# Shaping a nanobody against a phage-associated protein

The target was a phage-associated protein from Neisseriaceae. The site considered here was largely helical, mixing aliphatic and aromatic side chains with polar ones, and included a loop bearing an acidic residue.

Target sequence: MHTFDLTWGLPHNGRTCRRAVLRPLTIGGELAAIAEIDELPPLADDAAASAQTERGVRETLIYWSHQISIEGVPPDVLTADYLMDNLVSEDYKQILGEMAILVKKSTAASDGHAPDETAAQAETGA

The binder was a nanobody (VHH), which began without a reliably predicted position on the target.

Starting sequence: QVQLVESGGGLVQPGRSLRLSCAASGYIFLFFMSAWYRQAPGKQRELVASISRHGKTRYADSVKGRFTISRDNGKNTVYLQMNSLKPEDTAVYYCNVGALFYWGQGTQVTVSS

Predicted structure:
């Protein structure tokens, strides 16, 4: 778990909500994110660079909606669409950096029990 | 702090190959799309290649068949293999992770006789 304050914050009920908590994505959260991504319109092979960027951002926000909580924003309000409309670019950049801190905390706390079978995917090419 | 370390640029003769690397701390590439962009003098930055979290690749027409983007999740590294280099490939090449943000400082590739 990693806690920080957003620089600009998110609006809800007339308040600016800044206190954020990042958690590792659960299996359930990952499956929910994948299902939401599957519902997105297909991106054409010749799509413009801007459309590729937007898709990358939207997929990122879908994952984040399942692992970020904001004090004062109900979980059912904190969706990818809400984030797309309300999360300013500086705070998006901040969350990218704070996500890297979460990963470092996970590796530093590890007793060395890595799931080696998931790493084999990168070397097999299948 | 997201840290990206680019390597592999340099001066090469036409027809030679280079392999660019972009390494990040942790398993960040499992969570984000990655891309290589380039900017030649007097031109706008252009997408060269991208790779999705699931490994789907896309290429600019000018590099198809010559360049290959790949990812090694075990080494937390994204690569751009550049074969059959041409003078028009001369540019600063940038690694991008997370779509809008986290750009490397760029690595110079110069293809000259």
């Amino acid at each position: 778990m990693h806690t920080f304050d957003l620089t600009w914050g998110l609006p809800h009920n007339g308040r600016t909500c800044r206190r954020a908590v990042l958690r590792p994505l659960t299996i359930g959260g990952e499956l929910a994110a994948i299902a939401e991504i599957d519902e997105l319109p297909p991106l054409a092979d010749d799509a413009a660079a801007s459309a590729q960027t937007e898709r990358g951002v939207r997929e990122t926000l879908i994952y984040w909606s399942h692992q970020i909580s904001i004090e004062g924003v109900p979980p059912d309000v904190l969706t990818a669409d809400y984030l797309m409309d309300n999360l300013v670019s500086e705070d998006y950049k901040q969350i990218l950096g704070e996500m890297a801190i979460l990963v470092k905390k996970s590796t530093a706390a590890s007793d060395g029990h890595a799931p080696d079978e998931t790493a084999a995917q990168a070397e097999t090419g299948a | 702090q997201v840290q990206l370390v680019e390597s592999g640029g340099g001066l090469v003769q036409p027809g030679r190959s280079l392999r660019l690397s972009c390494a990040a701390s942790g398993y960040i590439f499992l969570f984000f799309m990655s891309a290589w962009y380039r900017q030649a003098p007097g031109k706008q930055r252009e997408l060269v290649a991208s790779i999705s979290r699931h490994g789907k690749t896309r290429y600019a027409d000018s590099v198809k068949g010559r360049f290959t983007i790949s990812r090694d999740n075990g080494k937390n590294t994204v690569y751009l293999q550049m074969n059959s280099l041409k003078p028009e490939d001369t540019a600063v090449y940038y690694c991008n992770v997370g779509a809008l943000f986290y750009w490397g400082q760029g690595t110079q590739v110069t293809v000259s006789s």

Nothing was tested at the bench, so all structures and effects on binding are computed predictions. Each mutant was made from the best design so far, called the reference, and compared with it. Residues are numbered sequentially along each chain, not by an antibody scheme, and all mutations are in the binder.

## 1. R53->V and Y102->E

Combining R53->V in CDR2 with Y102->E in CDR3 was predicted to be deleterious. The pair removed a positive charge and exchanged an aromatic ring for a carboxylate. Neither mutant nor reference could be placed reliably on the target, so no contacts explained the result.

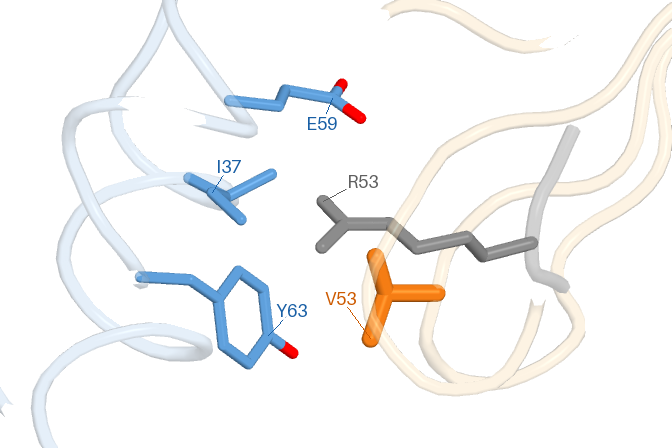
R53->V near target I37, E59 and Y63, with the old side chain in gray, the new one in orange and target residues in blue. Dashes in these pictures mark polar contacts in a single prediction; a bond that most other predictions lack is treated as absent in the text.

## 2. S50->L and R53->P

The CDR2 mutant carrying S50->L and R53->P ranked lower than the reference. Leucine replaced a small hydroxyl-bearing side chain with hydrophobic bulk, while proline restricted the backbone. Either could have disturbed the loop, but the binding mode remained uncertain.

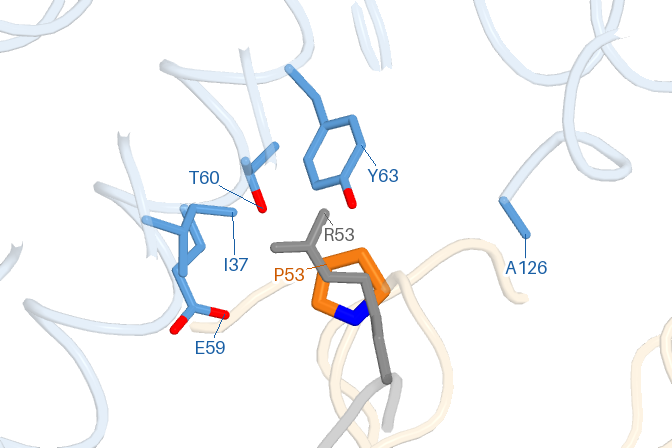
R53->P with target I37, E59, T60 and Y63.

## 3. R53->K

With R53->K alone, predicted binding was weaker. Lysine preserved the positive charge, suggesting that arginine's reach or flat guanidinium group mattered, although there was no dependable complex in which to check this.

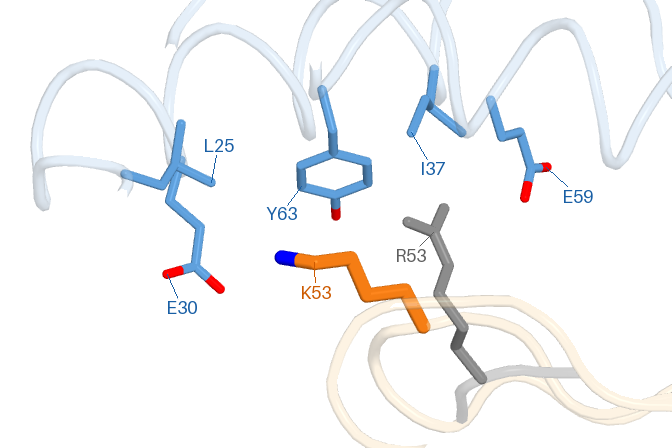
R53->K among target L25, E30, I37, E59 and Y63.

## 4. R58->E

The CDR2 charge reversal R58->E was expected to reduce affinity. An added carboxylate might have suited this acidic target poorly, but with the binder's orientation unresolved, no particular repulsion could be identified.

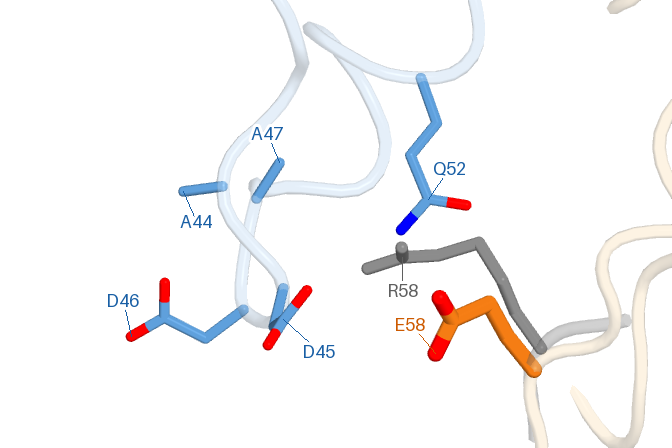
R58->E beside target A44, D45, D46 and Q52.

## 5. R58->N and F101->N

Together, R58->N in CDR2 and F101->N in CDR3 were predicted to be harmful. Short, neutral amides replaced a long cation and a hydrophobic ring. No clear binding mode emerged, and the cost could not be divided between the mutations.

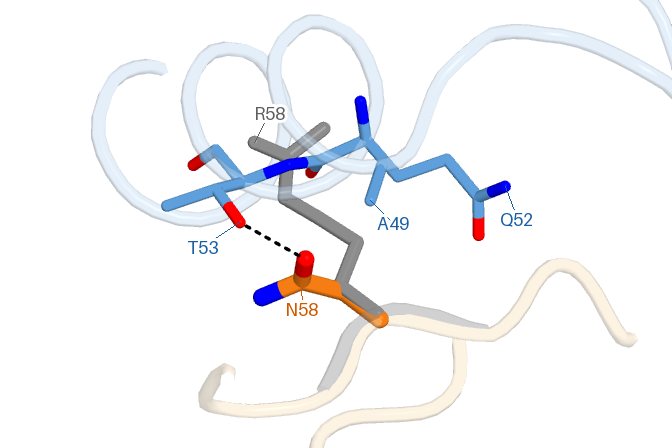
R58->N near target A49, Q52 and T53, with the old binder superimposed on the new pose.

## 6. G26->W and R53->H

Pairing G26->W in CDR1 with R53->H in CDR2 gave weaker predicted binding. A flexible glycine became the bulkiest residue, and arginine became a shorter, mostly neutral one. Placement on the target was too uncertain to offer an explanation.

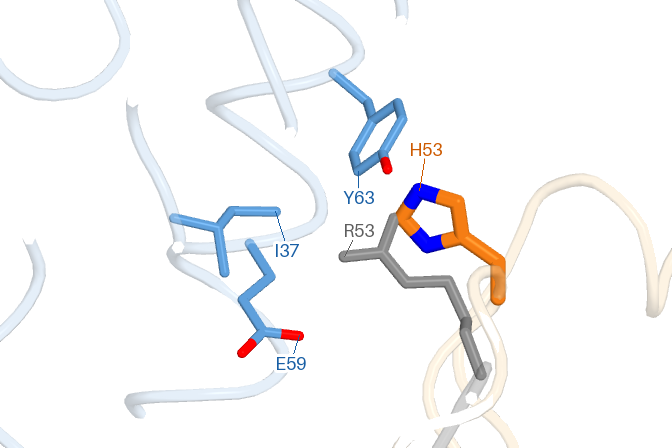
R53->H with target I37, E59 and Y63.

## 7. F101->M

The CDR3 mutation F101->M ranked lower, leaving the starting design as the reference. Methionine kept the position hydrophobic but traded a rigid ring for a flexible chain. This hinted that shape mattered, though no reliable contacts supported the inference.

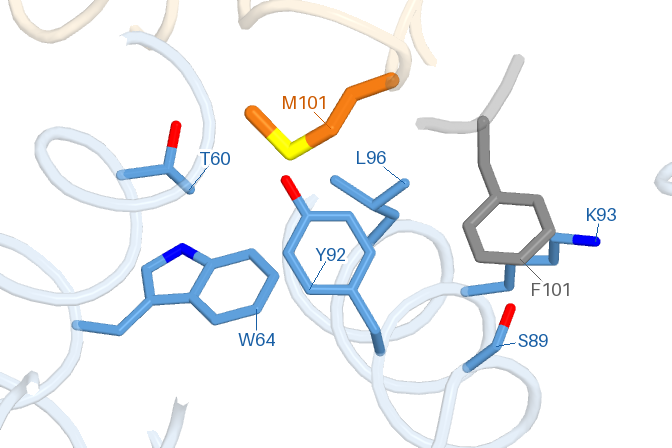
F101->M among target W64, S89, Y92, K93 and L96.

## 8. F32->Y

F32->Y in CDR1 was expected to enhance affinity greatly, and the mutant became the reference. With a single added hydroxyl, the nanobody now had a well-defined position. Binder Y32 packed against target T60, W64 and L96 and formed a hydrogen bond to W64. Tyrosine plausibly suited this patch because its ring could cover nonpolar surface while its tip engaged a polar partner.

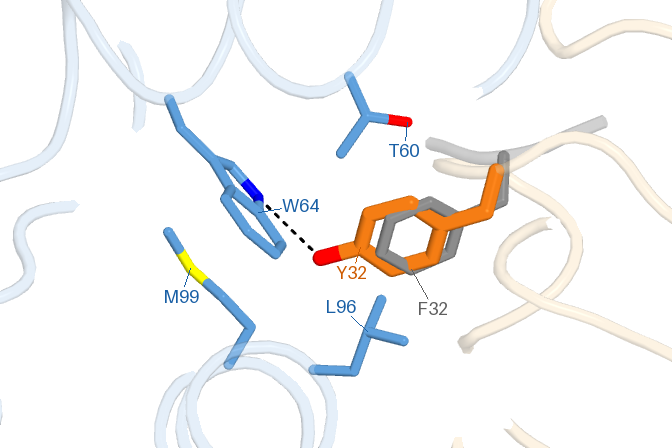
F32->Y with target T60, W64, L96 and M99.

## 9. Y32->F and R53->N

The reversion Y32->F, combined with R53->N, was predicted to be strongly deleterious. In the reference, binder Y32 had been hydrogen-bonded to target W64, and binder R53 had rested against target Y63. The mutant no longer had a dependable orientation. This agreed with the value of the tyrosine hydroxyl in mutant 8, although shortening residue 53 may also have contributed.

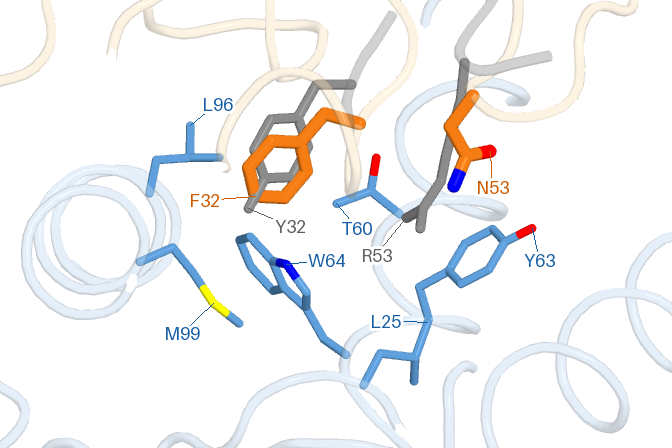
Y32->F and R53->N near target T60, Y63, W64 and L96.

## 10. K56->Q and F101->G

Predicted binding was far weaker with K56->Q in CDR2 and F101->G in CDR3. Binder K56 had formed a salt bridge with target D45, while binder F101 had lain against target S89, Y92, K93 and L96. Glutamine could not supply the charge, nor glycine the packing surface. Either loss might explain why the mutant could not be positioned reliably.

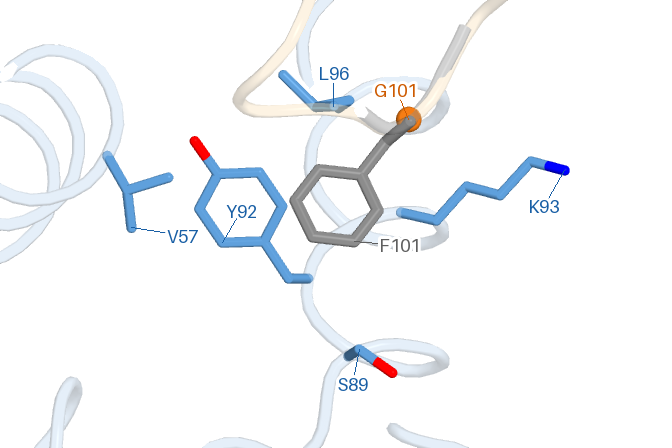
F101->G near target S89, Y92, K93 and L96, with the mutant superimposed on the earlier design's pose.

## 11. L30->Y and F31->L

The adjacent CDR1 mutations L30->Y and F31->L were predicted to be beneficial, and both joined Y32 in the reference. Binder L30 had lacked a consistent partner, whereas Y30 reached target E123 and T124 near the C terminus. Residue 31 exchanged its contact with target V103 for one with E123, and binder I28 gained packing against target A100.

The new packing apparently outweighed the loss of hydrogen bonds from binder Y32 to target W64 and from binder Y102 to the backbone of target K93. Neither mutation could be credited alone.

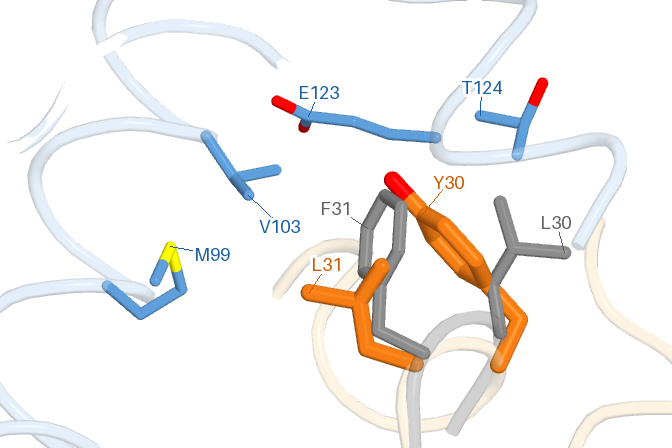
L30->Y and F31->L with target M99, V103, E123 and T124.

## 12. Y30->S and Y32->F

The mutant with Y30->S and Y32->F ranked far lower. The small serine lost Y30's contacts with target E123 and T124. Binder F32 still lay against target T60, W64 and L96, and also reached M99, but the nanobody shifted.

Binder L31 gained contacts with target M99 and V103, as did binder H54 with target I34. Meanwhile, binder M33 and S50 lost their hold on target Q52, and framework L47 left target A49. The added hydrophobic contacts evidently did not compensate for these losses.

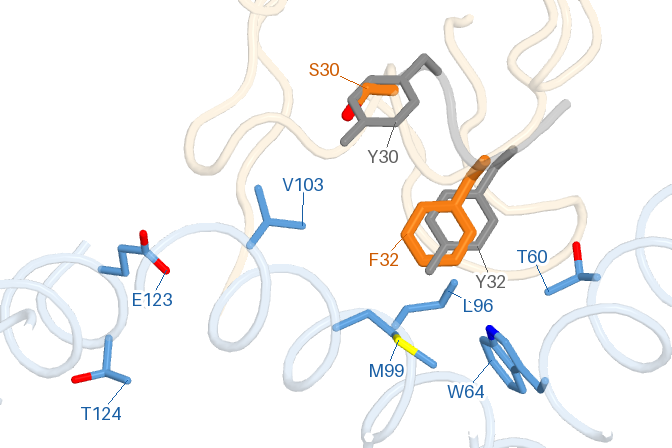
Y30->S and Y32->F with target T60, W64, L96, E123 and T124.

## 13. R53->P and Y102->F

R53->P together with Y102->F was expected to reduce affinity sharply. Binder R53 had packed against target Y63, while binder Y102 had touched target L96 and hydrogen-bonded to the backbone of G97. The mutant had no clear binding mode. Proline may have distorted CDR2, and losing the hydroxyl may have loosened CDR3, but the effects were not separated.

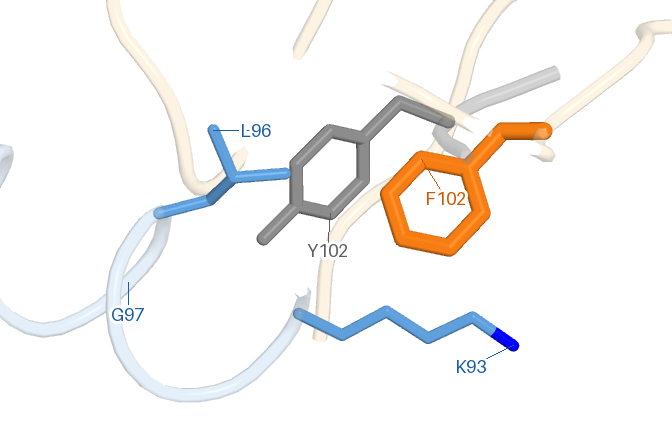
Y102->F beside target K93, L96 and G97.

## 14. R53->V and K56->T

The CDR2 pair R53->V and K56->T was predicted to be very harmful. Long, positive side chains that had reached target Y63 and D45, respectively, became short, neutral and branched, and the complex lost its defined arrangement. As in mutant 10, removal of the salt bridge accompanied a large decline, but a second mutation again obscured its share.

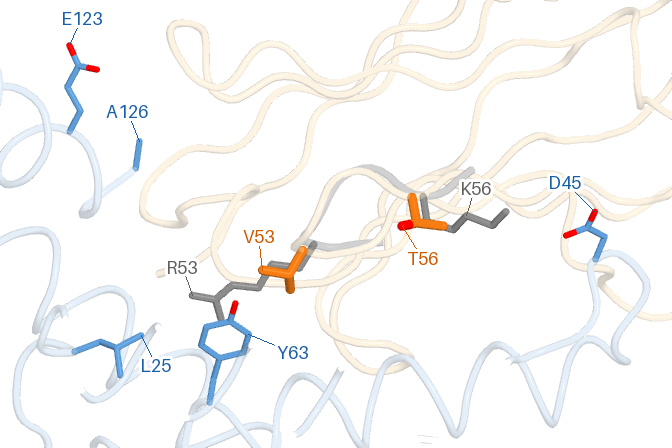
R53->V and K56->T near target L25, D45 and Y63.

## 15. A99->P

A99->P in CDR3 made predicted binding much weaker. Alanine had only grazed target T53 and V57, whereas proline pressed against target G56 and V57 and the binder moved. Closer local contact thus brought no overall benefit, perhaps because the proline ring constrained CDR3 or displaced the nanobody from a better fit.

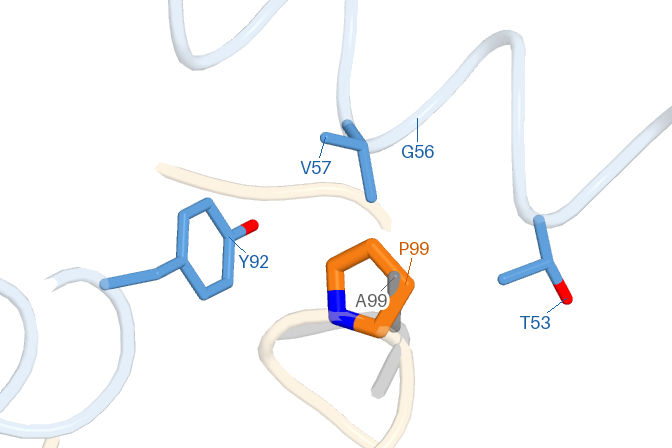
A99->P with target T53, G56, V57 and Y92.

## 16. H54->R and R58->Y

The CDR2 combination of H54->R and R58->Y ranked lower. Binder residue 54 gave up packing and hydrogen bonding with target Y63 for a salt bridge with target D38. Binder R58 had hydrogen-bonded to the backbone of target L43 and A44 and packed against L43, D45 and Q52, but tyrosine kept only the Q52 contact.

The salt bridge from binder K56 to target D45 also disappeared. The new ion pair seemingly could not repay the loss of contact with this target loop.

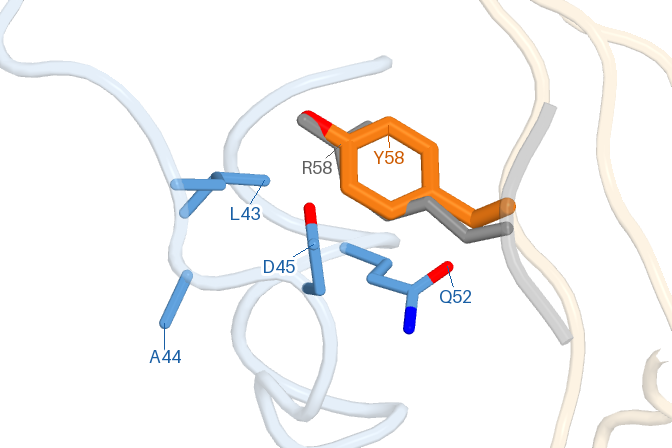
R58->Y beside target L43, A44, D45 and Q52.

## 17. R58->N

On its own, R58->N was predicted to be strongly deleterious. Asparagine lost arginine's contacts with the target loop from L43 to D45 and merely brushed Q52. The nanobody shifted, separating binder I28, M33 and L47 from target A100, Q52 and A49, respectively.

Binder H54 and A99 gained packing against target I34 and G56, but binder D61 came close to the similarly charged target D45. Arginine's long reach and hydrogen-bond donors therefore appeared to help set the orientation of the whole binder.

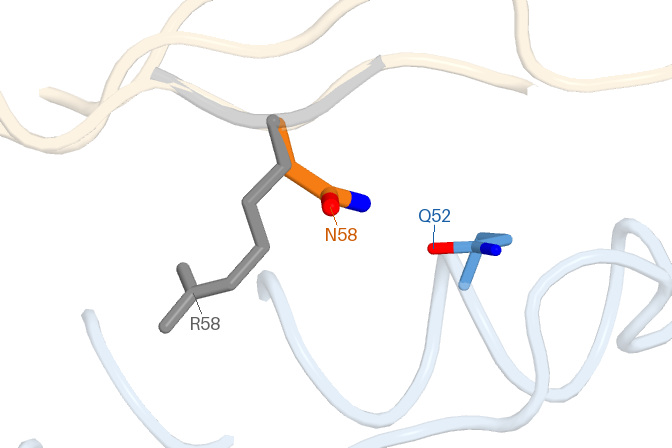
R58->N near target Q52, with the old binder superimposed on the new pose.

## 18. H54->V

H54->V was predicted to be roughly neutral and was not carried forward. Histidine had packed against and hydrogen-bonded to target Y63, which valine scarcely reached. Contacts from binder I28 to target A100 and from binder L100 to target T53 also lapsed. The contacts did not explain why these losses cost so little, but the tolerance at position 54 suggested that R58->Y had been the likelier liability in mutant 16.

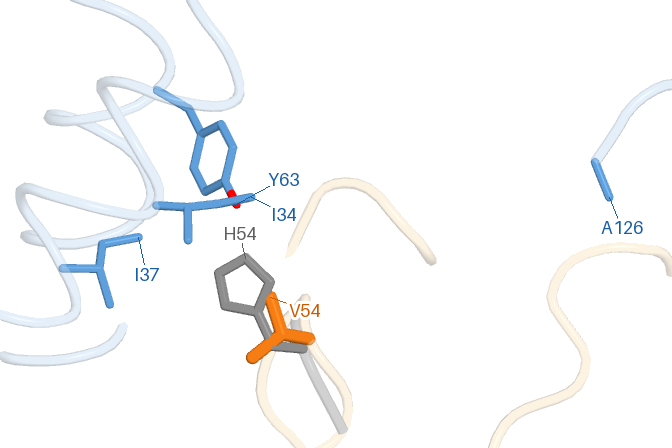
H54->V with target I34, I37 and Y63.

## 19. F29->V and M33->Y

The CDR1 mutations F29->V and M33->Y were expected to enhance affinity greatly, and both entered the reference. Binder residue 29 had no persistent target contact before or after. Binder Y33 preserved methionine's packing against target Q52 and G56 and added a hydrogen bond to Q52 as the nanobody shifted.

A glycine leaves room on a helix for a flat ring, and a glutamine amide readily pairs with a hydroxyl, so tyrosine offered a plausible explanation. However, V29 could have helped indirectly by reshaping CDR1, and neither mutation was tried alone.

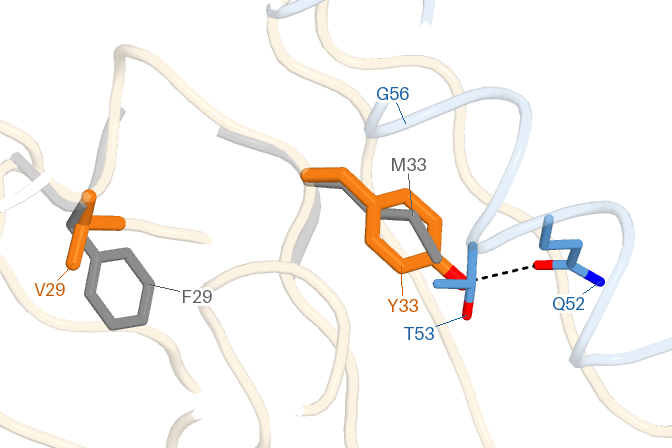
M33->Y and F29->V with target Q52, T53 and G56.

## The resulting design

Mutant 19 was the best design overall. It carried F29->V, L30->Y, F31->L, F32->Y and M33->Y, ranked far higher than the starting nanobody, and had a confidently predicted interface.

Final sequence: QVQLVESGGGLVQPGRSLRLSCAASGYIVYLYYSAWYRQAPGKQRELVASISRHGKTRYADSVKGRFTISRDNGKNTVYLQMNSLKPEDTAVYYCNVGALFYWGQGTQVTVSS

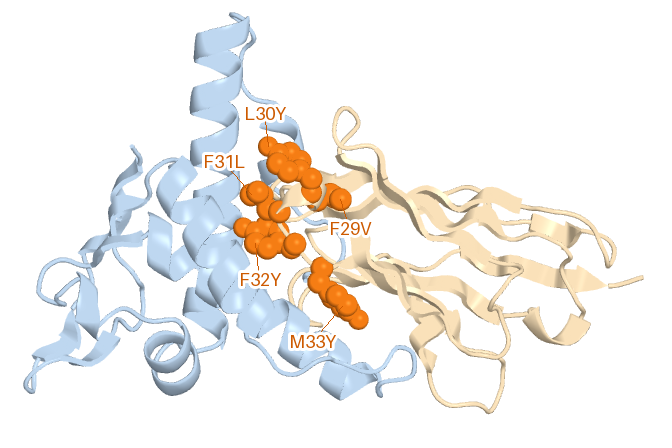
The whole final complex, with the target in pale blue, the binder in pale orange and side chains that differ from the start as orange spheres.

## What this target wants from a binder

In CDR1, the predictions favored tyrosines against the target helices: binder Y32 on target T60, W64 and L96, and binder Y33 on target Q52 and G56. Only Y32's benefit was isolated, and its hydrogen bond did not persist. Binder Y27 and I28 extended the nonpolar packing over target L96, A100 and V103. Binder Y30 and L31 were favored as a pair, although their contacts were absent from the final interface.

In CDR2, the predictions favored long, positive side chains. The clearest case was binder R58, which reached the backbone of target L43 and A44. Binder K56 paired with target D45, and binder R53 lay against target Y63, whereas position 54 tolerated valine. Nearby, binder S50 hydrogen-bonded to target Q52, and framework L47 covered target A49.

In CDR3, the favored design kept aromatic rings, with binder F101 against target S89, Y92 and K93 and binder Y102 against target K93 and L96, while binder L100 met target T53.

The predictions argued against phenylalanine at binder position 32, a short amide or an acid at 58, proline at 99 and loss of the ring at 101. Every mutant that replaced R53 also ranked lower, even when lysine preserved its charge.